Redesigning an antibody Fv against a bacterial RidA family protein

Target sequence: MKIFFFALSIAVGCSTPARAQSVTHIQTQSAGIATGVWVGAKGTPAVYGNTLSQAENAFTKIQTLLKEQGLGMGDIVMMRVYMAADPAMDNKLDFAGMNTAYAKFFGTPEQPNKPARSTVQVAALVAAGALLEVEVQAARSSPSVPTQ

Starting Fv, numbered sequentially along each chain: VH: EVQLQESGPSLVKPSQTLSLTCSVTGDSISDDYWSWIRKFPGNKLEYMGYIFFNDETDYHPSLKSRISITRDTSKNQYYLQLNSVTTEDTATYYCASGNDLVWGAGTTVTVSS VL: DIVLTQSPATLSVTPGDSVSLSCRASQSKEAPAHWYQQKSHESPRLLIKYTSIRASGIPSRFSGSGSGTDFTLSINSVETEDFGMYFCQQEYNNRTTFGGGTKLEIK

The predicted pose of the binder on its target:
Amino acid sequence: MKIFFFALSIAVGCSTPARAQSVTHIQTQSAGIATGVWVGAKGTPAVYGNTLSQAENAFTKIQTLLKEQGLGMGDIVMMRVYMAADPAMDNKLDFAGMNTAYAKFFGTPEQPNKPARSTVQVAALVAAGALLEVEVQAARSSPSVPTQ
Amino acid sequence: EVQLQESGPSLVKPSQTLSLTCSVTGDSISDDYWSWIRKFPGNKLEYMGYIFFNDETDYHPSLKSRISITRDTSKNQYYLQLNSVTTEDTATYYCASGNDLVWGAGTTVTVSS
Amino acid sequence: DIVLTQSPATLSVTPGDSVSLSCRASQSKEAPAHWYQQKSHESPRLLIKYTSIRASGIPSRFSGSGSGTDFTLSINSVETEDFGMYFCQQEYNNRTTFGGGTKLEIK
Repeated sequence: MKIFFFALSIAVGCSTPARAQSVTHIQTQSAGIATGVWVGAKGTPAVYGNTLSQAENAFTKIQTLLKEQGLGMGDIVMMRVYMAADPAMDNKLDFAGMNTAYAKFFGTPEQPNKPARSTVQVAALVAAGALLEVEVQAARSSPSVPTQ
Repeated sequence: EVQLQESGPSLVKPSQTLSLTCSVTGDSISDDYWSWIRKFPGNKLEYMGYIFFNDETDYHPSLKSRISITRDTSKNQYYLQLNSVTTEDTATYYCASGNDLVWGAGTTVTVSS
Repeated sequence: DIVLTQSPATLSVTPGDSVSLSCRASQSKEAPAHWYQQKSHESPRLLIKYTSIRASGIPSRFSGSGSGTDFTLSINSVETEDFGMYFCQQEYNNRTTFGGGTKLEIK
């Protein structure tokens, strides 16, 4: 199988309502890479939700944006998860909640691929009430775009 | 594919310390949480505790006074230490990954004089 | 602490029967359940993760469902290799609890 990559350029911040989110595609001679950081929080602090709901939101945002680029969750090659302590969990990380969300998108019969993943605890995220941010790098493994 | 394998003594005398090693291959223990579980005669399972990637631990309340879980990321191993064992600690001991829900083969430890 | 109660303790069936195994939590924490099979002298085998997701390599005759306090493992058309112990597990607040098990045996 030949790996065939395309560059995709996405303007940051000016074209979307999700202000803490960006997707950047880096083209090399044979590769296009989708990268960015997806914040789990949605709406206002009063409705951001717990770690589980923020993780579901982050992974859903990633899936949607990858699909717009002709990629799926199985094309993710690197994932970094940044977690803050969850007040609802006595200020501990809710790692089980994050993994409950993760398991809906990775390691299923329909999507069996799991990326290399690193998880770190941070003191806080930029948005008040945000408990999770996810950074991914995704790459197209073969050219399948119908129109170029 | 992650694989876990327990090692340590099969026989320990009462009042001594039980020490077990879990060797992990196919993944790094620098992410996720890593658990010890035991199965008693009679098929009852007990979750003993875990060590987290930031070295935080959490232990079953009945074991807190005598359990220690530690790790060595350079060897990709984590460890169980259970102090002051009695015959009631006779069990099959398993290590397990938290994220992948994969268990080791298990090692049977008998506590008797 | 959450207590998981599995019922029945023993279920005697003929191969080809369809069965349901129950796992009930003492309180709802919106936490998923996992299901394991364990045969003699073997480590537990993951069947269902996160309430309803079949693990890799598990036959489609196994399925899971539930929410709140009530979780069910279903086995359609039990085969002779399915006899053994079945355990449910739940995680909440980074703590894990196991049910007491259900023994599935030949009638």

All structures here are models, and every effect on binding is a prediction that has not been tested by experiment.

The first design combined VL I53Q and VL N93G, and computed binding went up. In CDR-L2, I53 had only grazed target A103, T108 and P109, whereas the glutamine hydrogen-bonded to the backbone of A103. In CDR-L3, glycine gave up the asparagine's packing against target M89 and just brushed M89 and D94. The new hydrogen bond was a plausible source of the gain, but neither change was tried alone. Both were carried forward in the new parent.

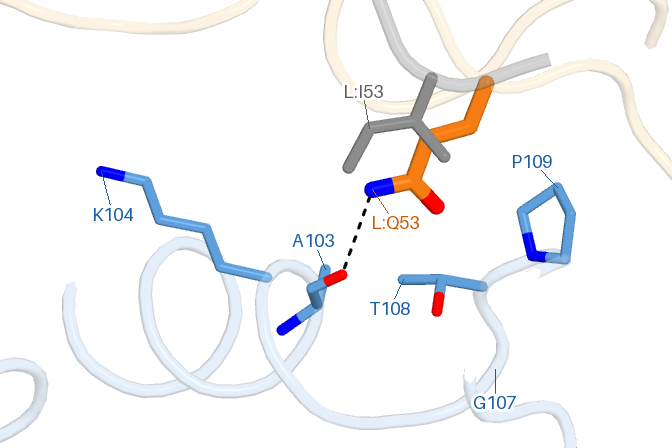
VL I53Q near target A103, K104, G107, T108 and P109, with the old side chain gray, the new one orange and target residues blue. The close-ups each come from a single predicted structure, whose polar contacts are dashed; the text goes by what most predictions agree on, which may be fewer bonds.

VL Y92R, in CDR-L3, sent computed binding sharply down. The tyrosine had rested against target M89, and with arginine the Fv could not be placed reliably on the target. A charged side chain was probably a poor substitute for an aromatic ring beside the nonpolar methionine. The parent was kept.

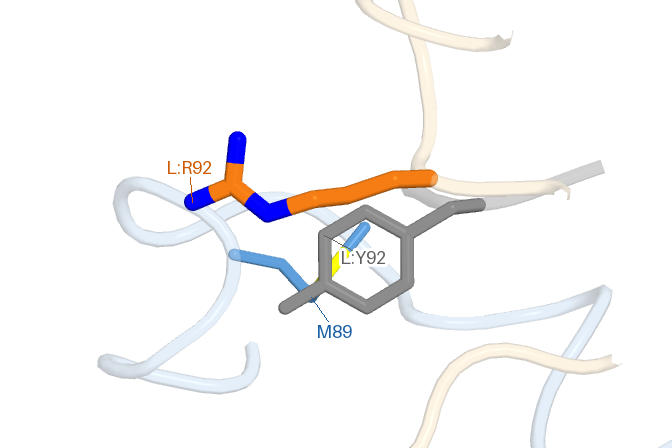
VL Y92R beside target M89.

With VL N94M, also in CDR-L3, computed binding stayed about level. The asparagine had hydrogen-bonded to the backbone of target L93, F95 and A96, where a loop runs into a helix. Methionine lost those bonds but packed against F95, which may have compensated. The change was not kept.

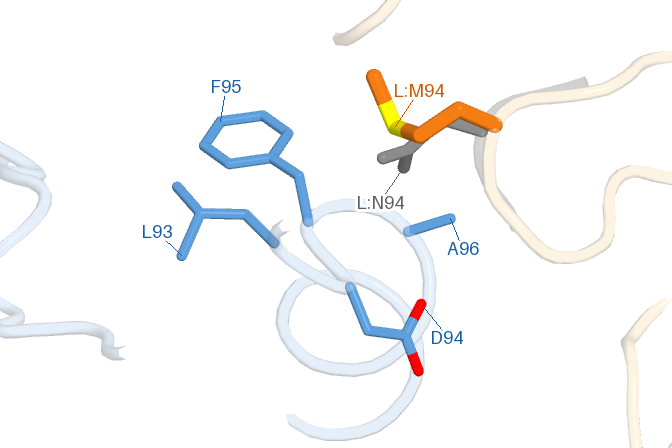
VL N94M with target L93, D94, F95 and A96.

Changing VL Y50 to arginine (Y50R) brought computed binding far down. This CDR-L2 tyrosine had lain against the target helix at N99, T100 and A103, and the variant had no dependable pose. That patch of uncharged side chains seemed to suit a broad ring better than a flexible, charged group. Tyrosine stayed.

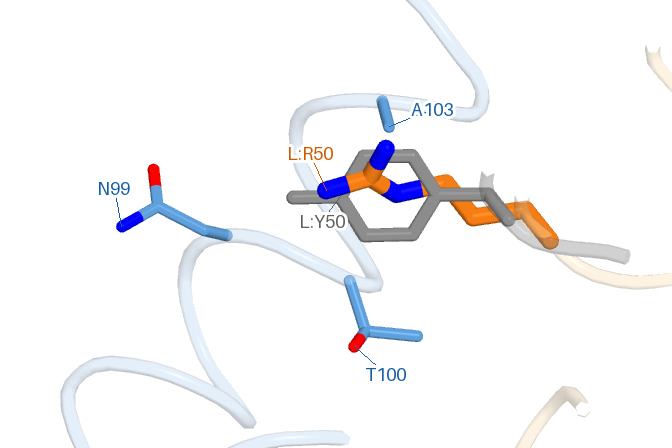
VL Y50R against target N99, T100 and A103.

VH D31H, in CDR-H1, left computed binding essentially unchanged. In the parent, the aspartate only skimmed the target strand at R117, S118 and T119, and the histidine made no consistent contact. There was apparently little to lose here in this parent, and D31 was retained.

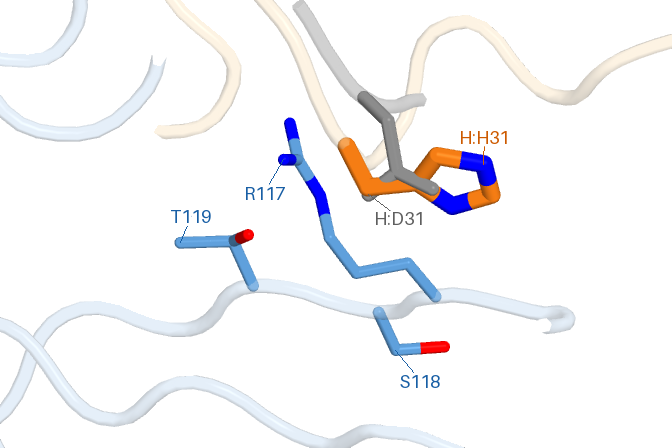
VH D31H near target R117, S118 and T119.

Computed binding went down steeply with VL N94I. Isoleucine could not reproduce the asparagine's side-chain hydrogen bonds to the backbone of target L93, F95 and A96, and the model gave no convincing placement. Since methionine had been tolerated, lost polarity alone could not explain this. Isoleucine branches next to the backbone and may have been too rigid to pack as methionine did. The parent stood.

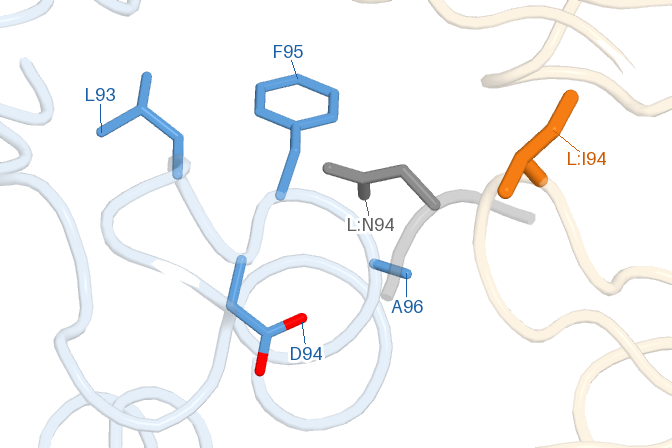
VL N94I, with the variant laid onto the parent's pose, beside target L93, D94, F95 and A96.

VL Y92T and VL N94T were made together, and computed binding went down by a wide margin. The pair removed both the ring on target M89 and the amide that bonded to the backbone of L93, F95 and A96, leaving the pose uncertain. Threonine is short and branched and may have replaced neither, though the loss could not be divided between the positions. Both changes were dropped.

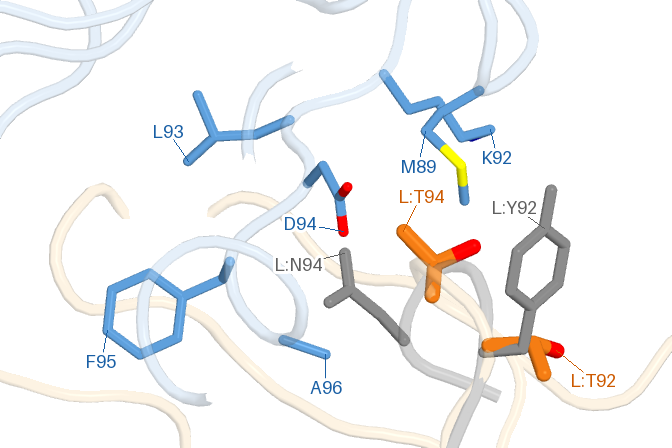
VL Y92T and VL N94T with target M89, K92, L93, D94, F95 and A96.

For VL Y50L, computed binding went down. The tyrosine's contacts with target N99, T100 and A103 gave way to an unresolved binding position. Leucine is hydrophobic but lacks the flat face and hydroxyl of tyrosine, so nonpolar bulk alone appeared insufficient on this helix. The parent was unchanged.

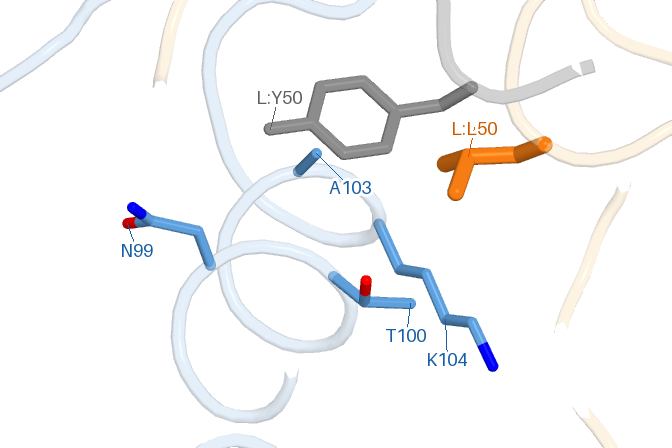
VL Y50L by target N99, T100, A103 and K104.

VL N94S took computed binding down. No trustworthy pose emerged to compare with the asparagine's bonds to target L93, F95 and A96. Serine can hydrogen-bond, but was probably too short to reach those backbone groups or to pack on F95 as methionine had. N94 remained.

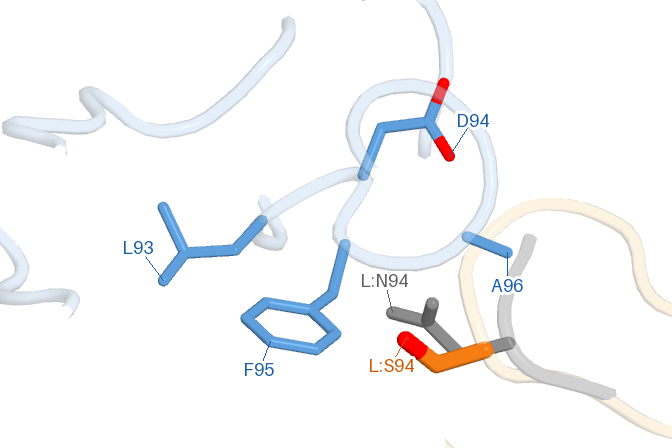
VL N94S next to target L93, D94, F95 and A96.

In CDR-L1, VL P32Y drove computed binding a long way down. The proline had sat against target T100, and the tyrosine variant did not settle into a credible pose. A large ring may have crowded the helix, or the loop may have depended on proline's stiffness. The change was discarded.

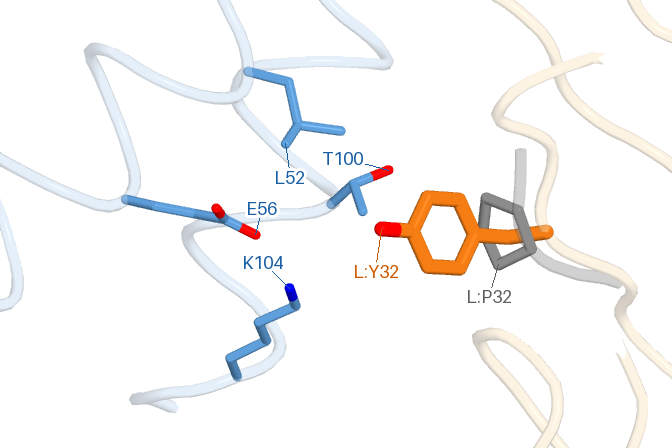
VL P32Y with target L52, E56, T100 and K104.

Computed binding held steady after VH Y33F. Both side chains packed against target F95 from CDR-H1, which suggested that the ring made the useful contact and the hydroxyl added little. With no gain, the parent kept its tyrosine.

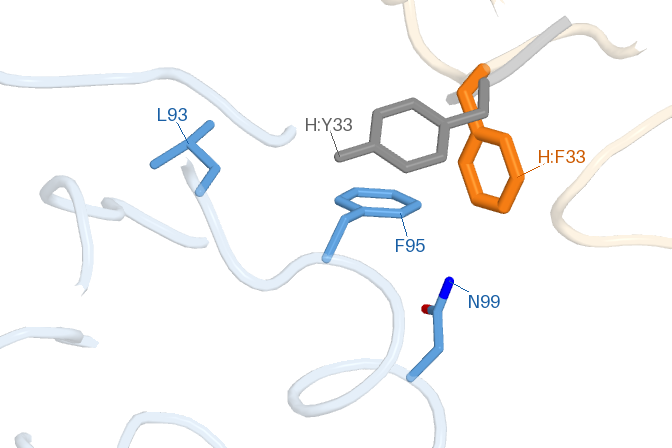
VH Y33F alongside target L93, F95 and N99.

The next design paired VH E56Q with VH N99D, and computed binding went down. E56, in CDR-H2, had made only glancing contact with target K92. VH N99, in CDR-H3, had packed on target F95 and hydrogen-bonded to target N99 and R117. The variant's placement was doubtful. Aspartate removed a hydrogen-bond donor and put a charge beside F95, while glutamine removed a charge near K92, and either could have mattered. Neither was kept.

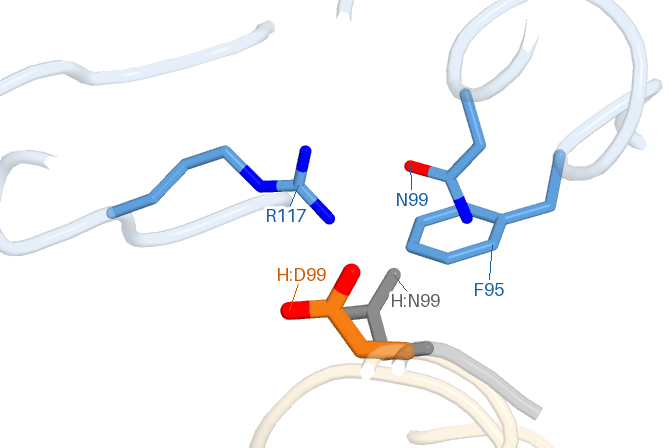
VH N99D among target F95, N99 and R117.

With VL P32F, computed binding went down heavily. The proline's contact with target T100 was again replaced by an unreliable pose. The similar result for tyrosine and phenylalanine pointed away from the hydroxyl and toward ring bulk or the loss of proline itself. The parent carried on.

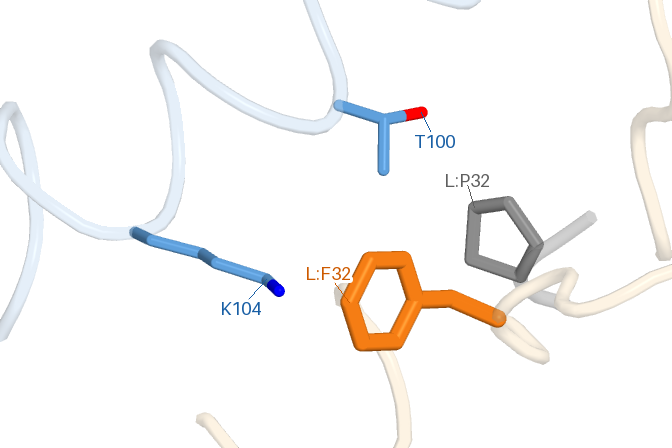
VL P32F near target T100 and K104.

VH F52L, in CDR-H2, moved computed binding up. Leucine packed on target L93 and F95, just as phenylalanine had, so the contacts did not explain the gain. The smaller hydrophobic side chain may simply have fitted more easily alongside VH F53, which packed on the same residues in the starting and final models. This design became the parent.

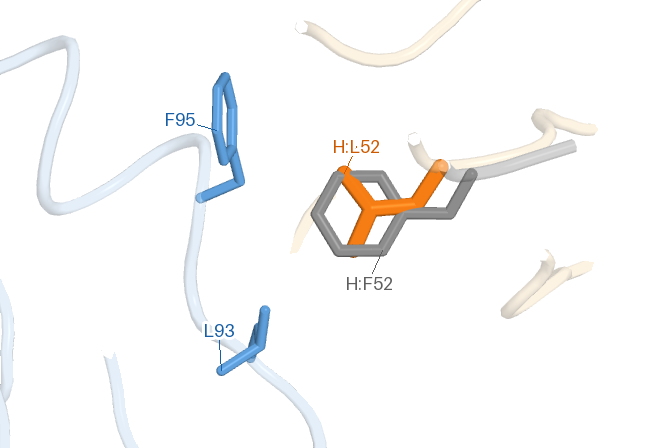
VH F52L against target L93 and F95.

VL G93K made no real difference to computed binding. Glycine had brushed target M89 and D94, and lysine packed against M89. Meanwhile VL Y92 lost its own contact with M89, and VL Q53 gained one with target T108. The lysine seemed to trade contacts more than add them, and glycine stayed.

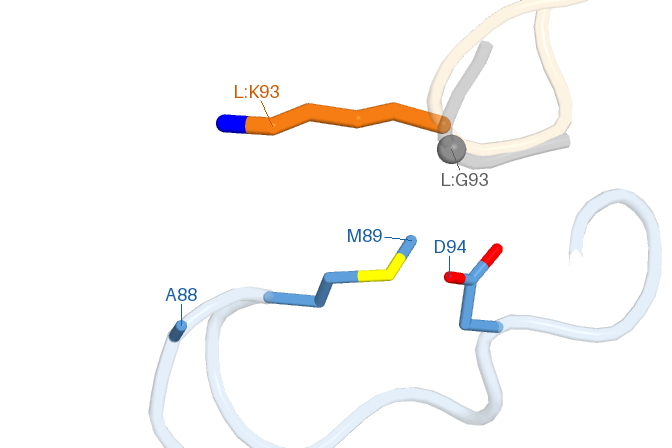
VL G93K with target A88, M89 and D94.

When VH N99L was combined with VL Y50N, computed binding went down. The leucine packed on target F95 and N99 but lost the hydrogen bond to target N99. At VL position 50, firm packing on target T100 and A103 shrank to a slight touch on A103. The salt bridge from VH D58 to target K92 and the bond from VL Q53 to the A103 backbone also disappeared. The decline matched the earlier replacements of VL Y50, although the leucine's share was unknown. Neither change went forward.

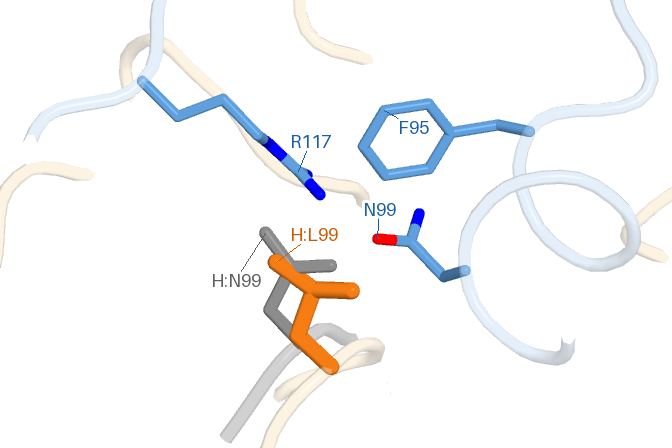
VH N99L with target F95, N99 and R117.

Computed binding went up with VH I29R, in CDR-H1. Isoleucine had made no lasting contact with the target, while arginine hydrogen-bonded to the backbone of target P115 and packed along R117. Nearby, VH D31 gained packing on target T119 and a hydrogen bond to its backbone. These contacts apparently outweighed the closeness of two positive charges, perhaps helped by the salt bridge from VH D31 to target R117 in this model. The change was kept.

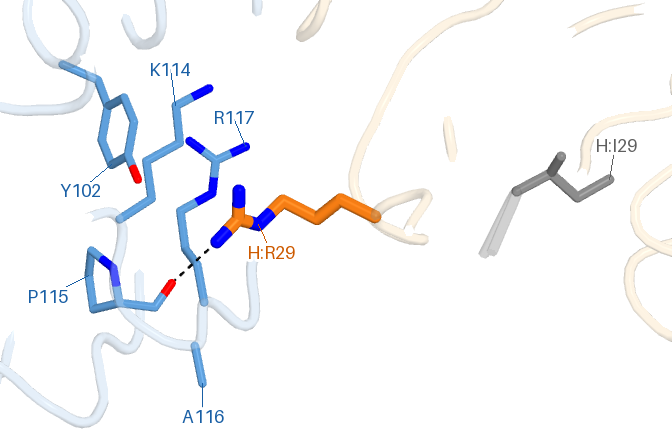
VH I29R, with the old binder laid onto the new pose, near target Y102, K114, P115, A116 and R117.

That design was the best overall, carrying VH I29R, VH F52L, VL I53Q and VL N93G. Its computed binding was far above that of the starting Fv, and its interface was modeled with confidence.

Final sequence: VH: EVQLQESGPSLVKPSQTLSLTCSVTGDSRSDDYWSWIRKFPGNKLEYMGYILFNDETDYHPSLKSRISITRDTSKNQYYLQLNSVTTEDTATYYCASGNDLVWGAGTTVTVSS VL: DIVLTQSPATLSVTPGDSVSLSCRASQSKEAPAHWYQQKSHESPRLLIKYTSQRASGIPSRFSGSGSGTDFTLSINSVETEDFGMYFCQQEYGNRTTFGGGTKLEIK

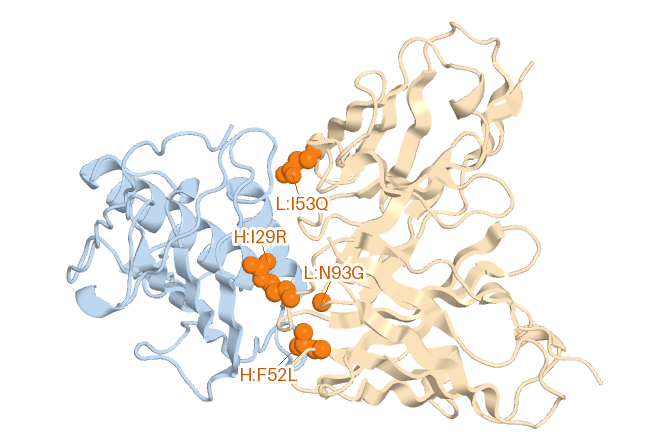
The final complex, with the target pale blue, the Fv pale orange and the side chains that differ from the start as orange spheres.

Taken together, the predictions favored a hydrophobic center around target L93 and F95, supplied by an aromatic ring at VH 33, leucine over phenylalanine at VH 52, and VH F53, which also reached target T119 and V120. On the target helix at T100 and A103 they favored tyrosine at VL 50 and the compact proline at VL 32, and beside target M89 they favored tyrosine at VL 92.

Around that center, the favored side chains were polar ones able to reach the target backbone: VL N94 to L93, F95 and A96, VH R29 to P115, and VL Q53 to A103, the last introduced only together with VL G93. The final model also had VH D31 engaging target R117 and T119, VH N99 bonding to target N99 and R117, VH N54 bonding to target Q121, and VH E56 and D58 meeting target K92.

The predictions argued against aromatic rings at VL 32, arginine at VL 92, and giving up the tyrosine at VL 50. At VL 94 they tolerated methionine but disfavored serine and isoleucine. Replacing VH N99 also looked unpromising, though it was only tried alongside other changes.